The target is a DsrE/DsrF-like family protein from Bacillota.

Target sequence: MDYTEYRVIFHIDERSKWKLLLGNVENLLQAADSHDDCQSITVEVLANSEAVLEYAPARSAGSYSAQMAGLHQRGVTFAACRNAMKGNGLTETDLEDFVVAVPAGVMELVKRQAQGYGYIKP

Starting minibinder: SEEAERAKAIRRTRGQVRRLARQVIELVETMRENGDDSEVAIRKLESHYEAFEAKIEELRALL

Here is the predicted structure of the unmutated complex.
């Protein structure tokens, strides 16, 4: 098999899980890059609930902004559930520029899995 | 070898270009569906396009 294309969506709904999730994303990208045939991988990170707060620099408890920006430049999609944003008093202007909002996080999870994405919740 | 490492870098960088291109396209489609031409939406589009553009330059440097 000359090419293998993998697609994965990571789901995070607890702020305390960001360090673990981002480490897993880093490891996944490194593993894909280390294979002789350099496997193609598409990665999305979807945040629900209070996890969306780490996408907003003024509300962030951790210092993940630089790490997320670097992963975005490596092609990782960072998505925020609009319902979760609303529940936390956030608008799109509060979020990092590279973060995209999706109408409903659970529908995003359903749609991506229907498109052949694997599902990982750390 | 240097040639093997360069070939890996080219494939990796091309994959990153493809992923960033998809992000730009999906963002434009979302803006169109929502009728959203706000300054915030334009800023997000510009940010994604700049990342895409920078990745193309990285690929060019690898030849």
């Amino acid at each position: 098999m000359d090419y293998t294309e993998y697609r994965v969506i990571f789901h995070i709904d607890e702020r305390s899980k960001w360090k673990l999730l981002l480490g897993n994303v880093e490891n996944l990208l490194q593993a894909a890059d280390s294979h002789d045939d350099c496997q193609s991988i598409t990665v999305e990170v979807l945040a629900n609930s209070e996890a969306v707060l780490e996408y907003a620099p003024a509300r962030s408890a951790g210092s993940y902004s630089a790490q997320m920006a670097g992963l975005h430049q490596r092609g990782v999609t960072f998505a925020a559930c609009r319902n979760a944003m609303k529940g936390n008093g956030l608008t799109e202007t509060d979020l990092e520029d590279f973060v995209v909002a999706v109408p409903a996080g659970v529908m995003e999870l359903v749609k991506r899995q229907a498109q052949g994405y694997g599902y990982i919740k750390p | 070898s240097e040639e093997a490492e360069r070939a890996k870098a080219i494939r990796r960088t091309r994959g990153q270009v493809r992923r960033l291109a998809r992000q730009v396209i999906e963002l434009v489609e979302t803006m169109r569906e929502n009728g959203d031409d706000s300054e915030v939406a334009i800023r997000k589009l510009e940010s994604h396009y700049e990342a895409f553009e920078a990745k193309i330059e990285e690929l060019r440097a690898l030849l």

Every structure and every effect on binding described here is a computed prediction, not a measurement.

The first mutant is Q16E, and predicted binding improves. Q16, on the binder's first helix, already lies against target R74. Glutamate keeps that contact and adds a salt bridge, which probably explains the gain, since it offers the arginine a negative charge with little change in shape. This mutant becomes the template for further substitutions.

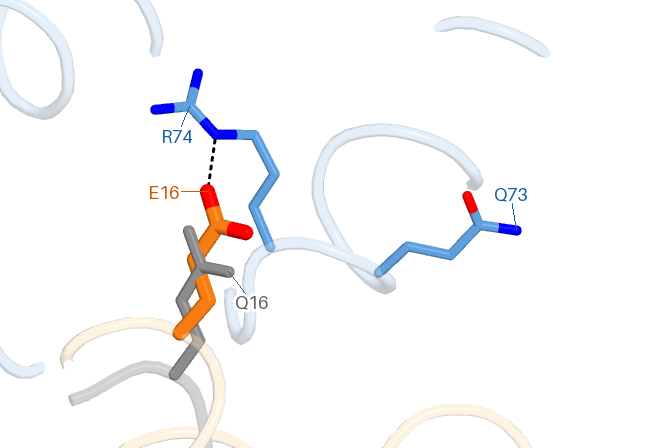
Q16E beside target Q73 and R74, with the old side chain in gray, the new one in orange and target residues in blue. Only one of the repeated predictions is pictured each time, with dashes for its possible hydrogen bonds; the text follows the consensus of the predictions, so the two can differ.

The K8E/R12H mutant underperforms the template in predicted binding. On the first helix, H12 rests against target D33 as the arginine did, while E8 brings a like charge to the edge of that aspartate. Farther along, binder R18 and R22 lose their salt bridges to target E5. Removing positive charge near an acidic patch may be the cost, but the two substitutions cannot be separated.

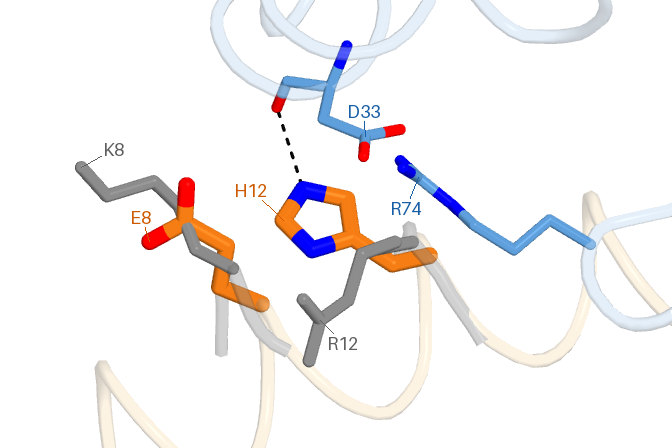
K8E/R12H with target D33 and R74.

R19N/L20N/R22Q makes the binder less sticky in the model. Midway along the first helix, N19 keeps the hydrogen bond to the backbone of target I41 and trades the one to R74 for one to T42. N20 replaces nonpolar contact at target G75 with a hydrogen bond to the H72 backbone, and Q22 lets go of target E5 and T42. Any of these could contribute, and the template stays as it is.

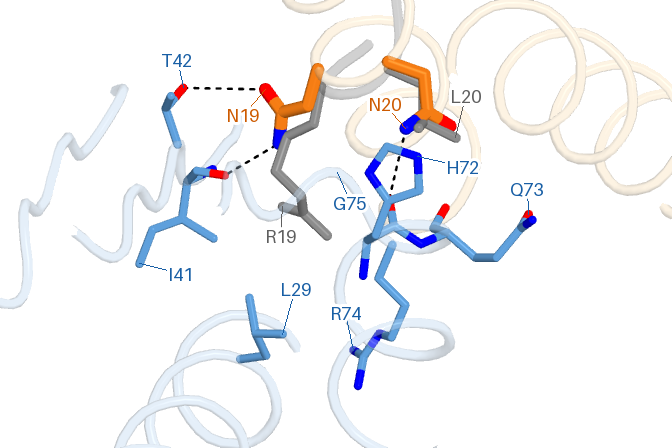
R19N and L20N with target L29, I41, T42 and H72 through G75.

Given R12I/R22Q, the binder is expected to bind no differently. I12 still sits against target D33, while Q22 gives up the salt bridge to target E5 and only grazes T42. Neither arginine seems essential, which points toward position 19 or 20 in the previous mutant. Neither substitution is kept.

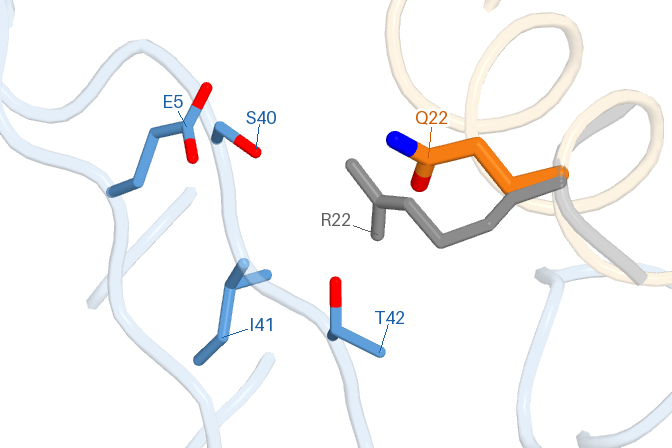
R22Q with target E5, S40, I41 and T42.

For G15T/Q23N, the prediction is an improvement. T15 puts a side chain within brushing distance of target Q39, where glycine made no lasting contact. The shorter N23 keeps hydrogen bonds to target T77 and the G75 backbone but loses the one to V76. On the second helix, binder K44 and A51 settle against target V99 and H72. The helices may seat better, though neither substitution can claim the credit alone. Both enter the template.

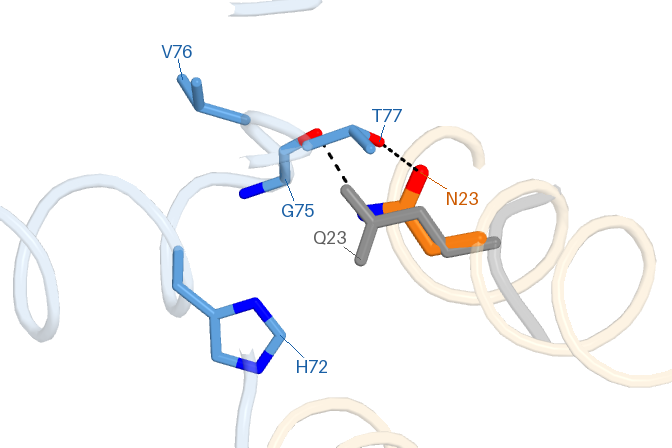
Q23N with target H72, G75, V76 and T77.

Next comes L27Q, and predicted binding worsens sharply. Leucine and glutamine alike only skim target V100 from the first helix, so direct contacts do not explain the drop. Binder H48 and A51 stop packing against target H72, with H48 hydrogen bonding to it instead, which hints at an indirect effect on the second helix. The template keeps its leucine.

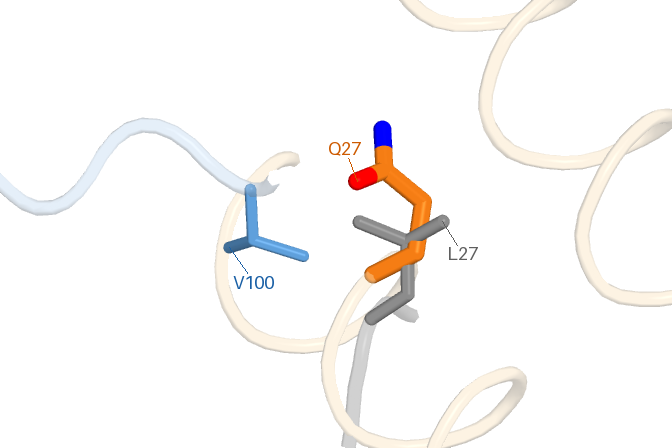
L27Q with target V100.

Modelled binding of R19L/K44H falls short of the template. Leucine has no side-chain donor to replace the hydrogen bonds from R19 to the backbone of target I41 and R74. On the second helix, H44 touches target E92 and D97 but loses the lysine's hydrogen bond to the V99 backbone. Giving up these backbone bonds plausibly accounts for the loss.

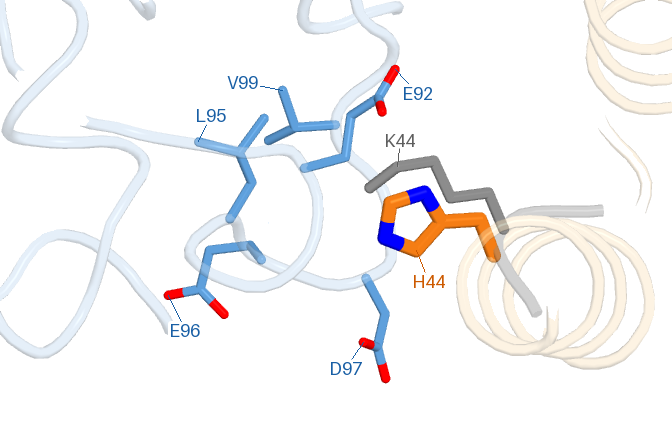
K44H with target E92, L95, E96, D97 and V99.

K8R/E57A leaves the binder no more or less sticky in the prediction. Neither position, one early in the first helix and one late in the second, holds a lasting contact with the target before or after. The template is unchanged.

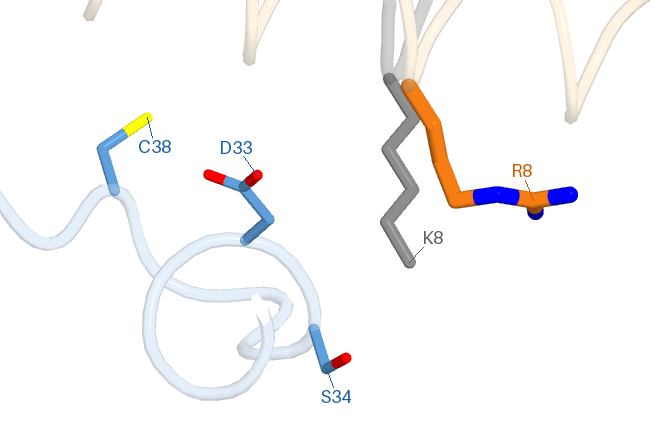
K8R with target D33, S34 and C38.

With E16D/R18E, the binder will likely bind about as well as before. D16 preserves the salt bridge to target R74, suggesting that charge matters more here than length. R18 only brushes target Y3 and S40 in this template, so reversing its charge apparently forfeits little. The pair is not carried forward.

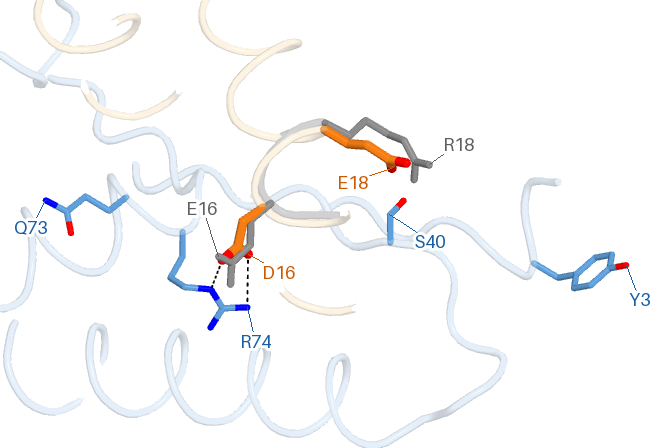
E16D/R18E with target Y3, S40, Q73 and R74.

The computed result for L20H is a large setback. L20 lies against target Q73 and G75, and histidine keeps those contacts while adding hydrogen bonds to the backbone of both. Extra bonds evidently do not guarantee a better interface. Since the earlier mutant carrying N20 also lost ground, I suspect this spot prefers the shape and nonpolar surface of leucine, which stays.

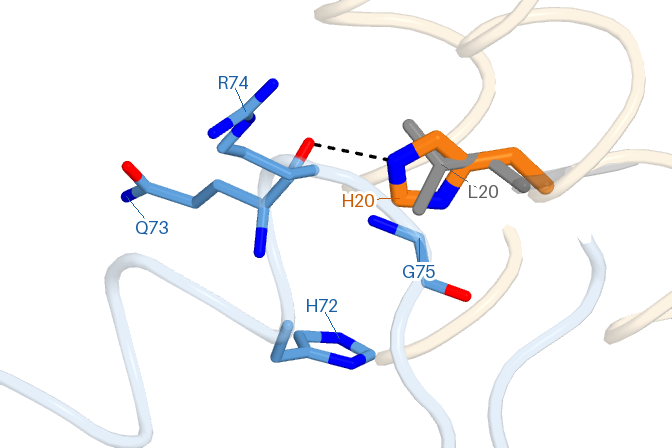
L20H with target H72, Q73, R74 and G75.

We turn to V40K, where predicted binding drops steeply. V40, on the second helix, nestles against target E92 and T93. Lysine might seem a natural partner for the glutamate, but it hydrogen bonds to the E92 backbone without forming a salt bridge, and it leaves T93. A compact nonpolar side chain seems to fit better, and the template retains it.

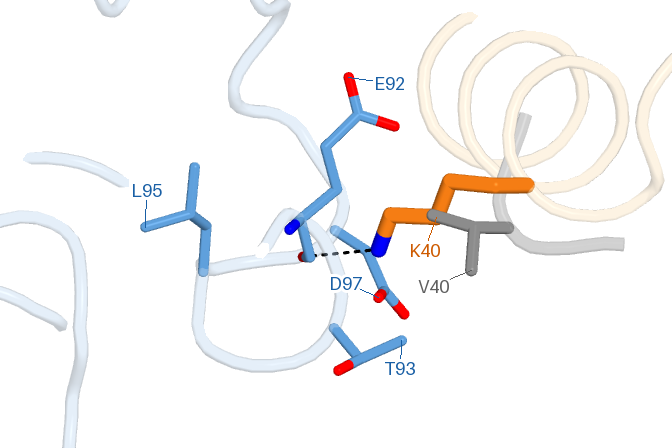
V40K with target E92, T93, L95 and D97.

The R11K/H48Q mutant trails the template in predicted binding. K11 lies against target C38, which the arginine only grazed. On the second helix, however, Q48 makes just glancing contact with target H72 and F98, where histidine packed against both. Losing that ring contact is the likelier cause, though it is not tested alone.

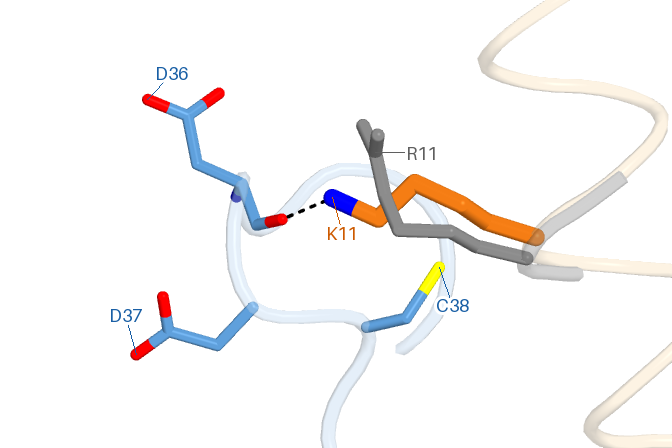
R11K with target D36, D37 and C38.

K8R/L27Q/S47F renders the binder stickier in the model. F47, on the second helix, gives up serine's hydrogen bond to target D97 but spreads across H72, D97 and F98. R8 now forms a salt bridge with target D36, and Q27 still only skims V100. Because K8R was part of a neutral mutant and L27Q alone was very costly, the new aromatic packing is the most plausible source of the gain, although it is not isolated. All three join the template, a reminder that a substitution's effect can depend on its company.

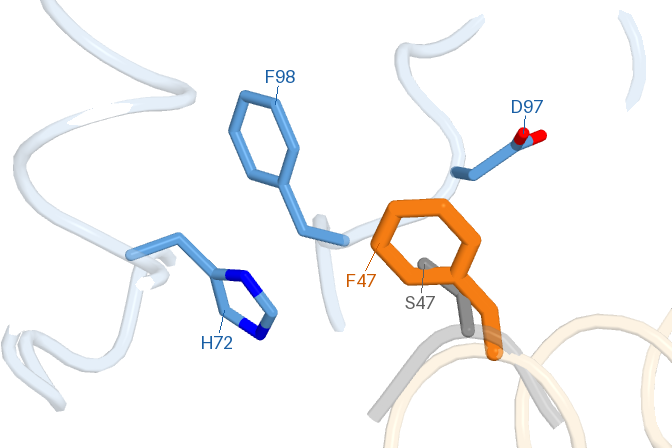
S47F with target H72, D97 and F98.

If the binder is given R18E/R19Y/K44Y, it is expected to bind far worse. No reliable pose emerges, so the new contacts are unknown. In the template, R18 pairs with target E5, R19 hydrogen bonds to the backbone of target I41 and R74, and K44 to that of E96 and V99. R18E was tolerated earlier, so suspicion falls on the bulky tyrosines at these backbone-binding positions. The mutant is dropped.

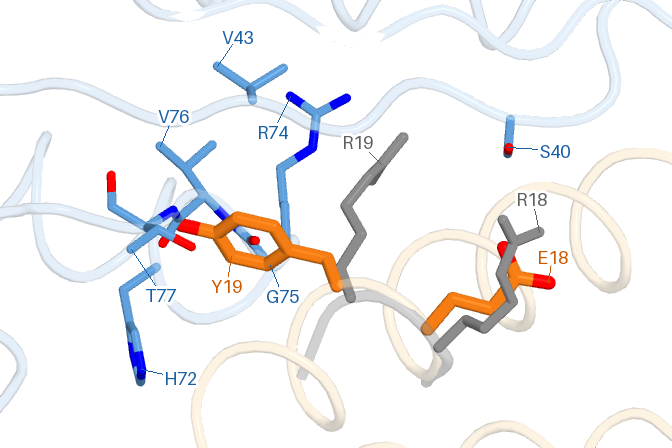
R18E and R19Y, laid onto the template's pose, with target S40, V43, H72 and R74 through T77.

In prediction, R19N/T30S amounts to an improvement. N19 again holds the backbone of target I41 and hydrogen bonds to T42 in place of R74. Later in the first helix, S30 exchanges threonine's packing against target V100, A101 and V102 for a hydrogen bond to the A101 backbone. Short polar side chains seem to suit these sites, though their shares are unknown. The result also makes L20N the main suspect in the earlier mutant containing R19N. Both substitutions enter the template.

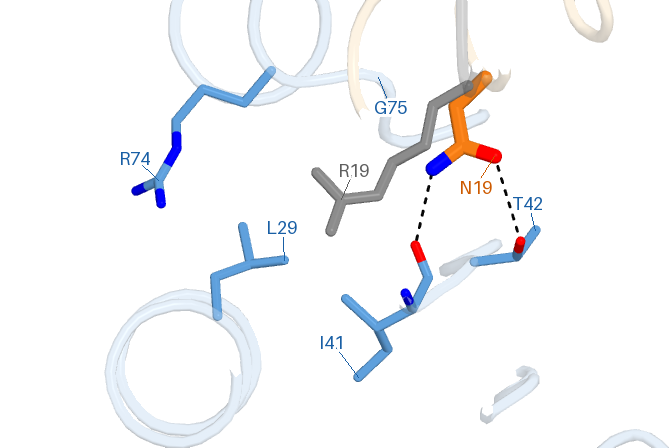
R19N with target L29, I41, T42, R74 and G75.

Now consider R11P/R18L/F47V, for which predicted binding worsens. P11 loses the hydrogen bond to the backbone of target D33 and may distort the first helix, while L18 cannot pair with target E5. V47 still touches target D97 and F98 but no longer reaches H72. That fits a preference for a large ring at 47 without proving it, and the template stands.

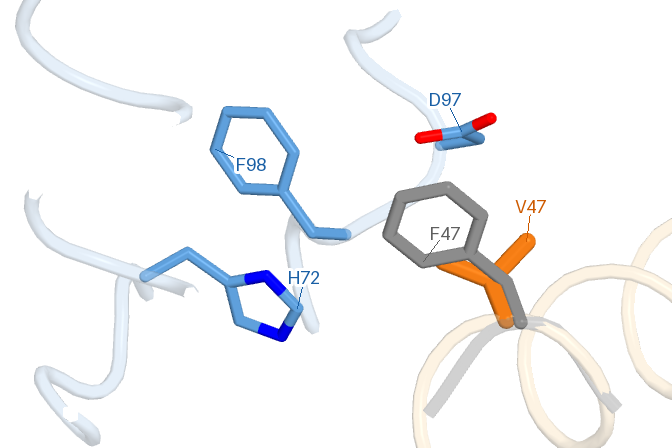
F47V with target H72, D97 and F98.

The L20F/E26K/E33K mutant falls far below the template in modelled binding. On the first helix, E26 and E33 form salt bridges with target R112 and K111, and the lysines put like charges there instead. K26 does find target E44 and E108, but evidently this is not enough. F20 adds contact with target Q73, yet it also replaces a leucine that has proved hard to change. Both charge reversal and altered fit may contribute, and none of the three is kept.

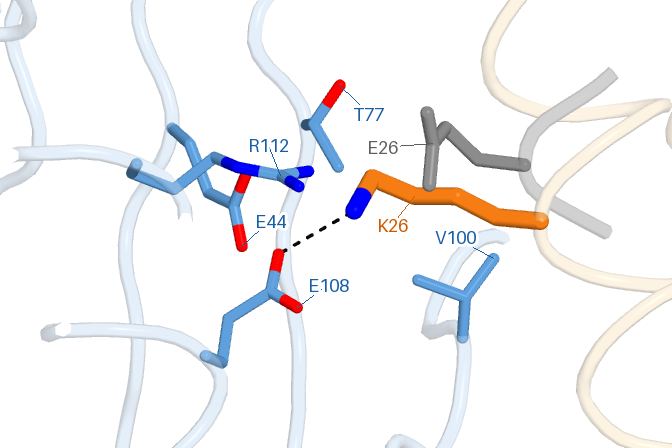
E26K with target E44, T77, V100, E108 and R112.

The best design is therefore the template carrying K8R/G15T/Q16E/R19N/Q23N/L27Q/T30S/S47F. It has a confidently modelled interface and is predicted to bind far better than the starting binder.

Final sequence: SEEAERARAIRRTRTEVRNLARNVIEQVESMRENGDDSEVAIRKLEFHYEAFEAKIEELRALL

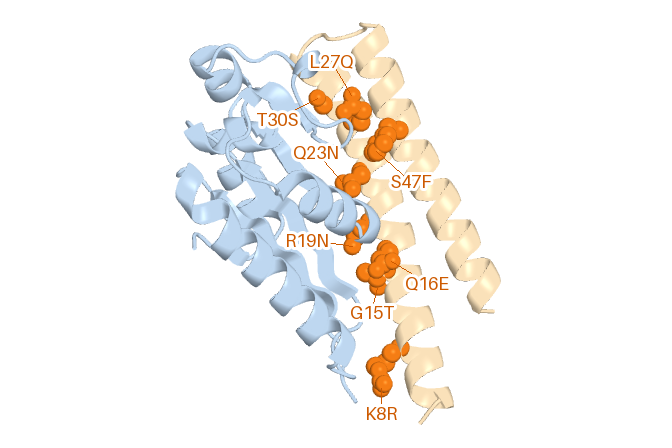
The final complex, with the target in pale blue, the binder in pale orange and side chains that differ from the start as orange spheres.

Along the binder's first helix, the predictions favor an acidic residue at 16 for target R74, and leucine at 20 against target H72 and G75. They favor short hydrogen-bonding side chains at 19, 23 and 30, facing target I41 and T42, V76 and T77, and A101 respectively, although each arrived with other substitutions. Glutamates at 26 and 33 appear worth keeping for target R112 and K111. On the second helix, they favor valine at 40 against target T93, lysine at 44 to reach the target backbone around V99, and rings at 47 and 48 to meet target H72 and F98.

Binder positions 8, 12, 18, 22 and 57 look more forgiving, while glutamine at 27 is acceptable only in some surroundings. The clearest things to avoid are histidine at 20 and lysine at 40. On evidence from combined substitutions, the predictions also disfavor other replacements of L20, leucine or tyrosine at 19, rings at 44, proline at 11, and positive charges facing target K111 and R112.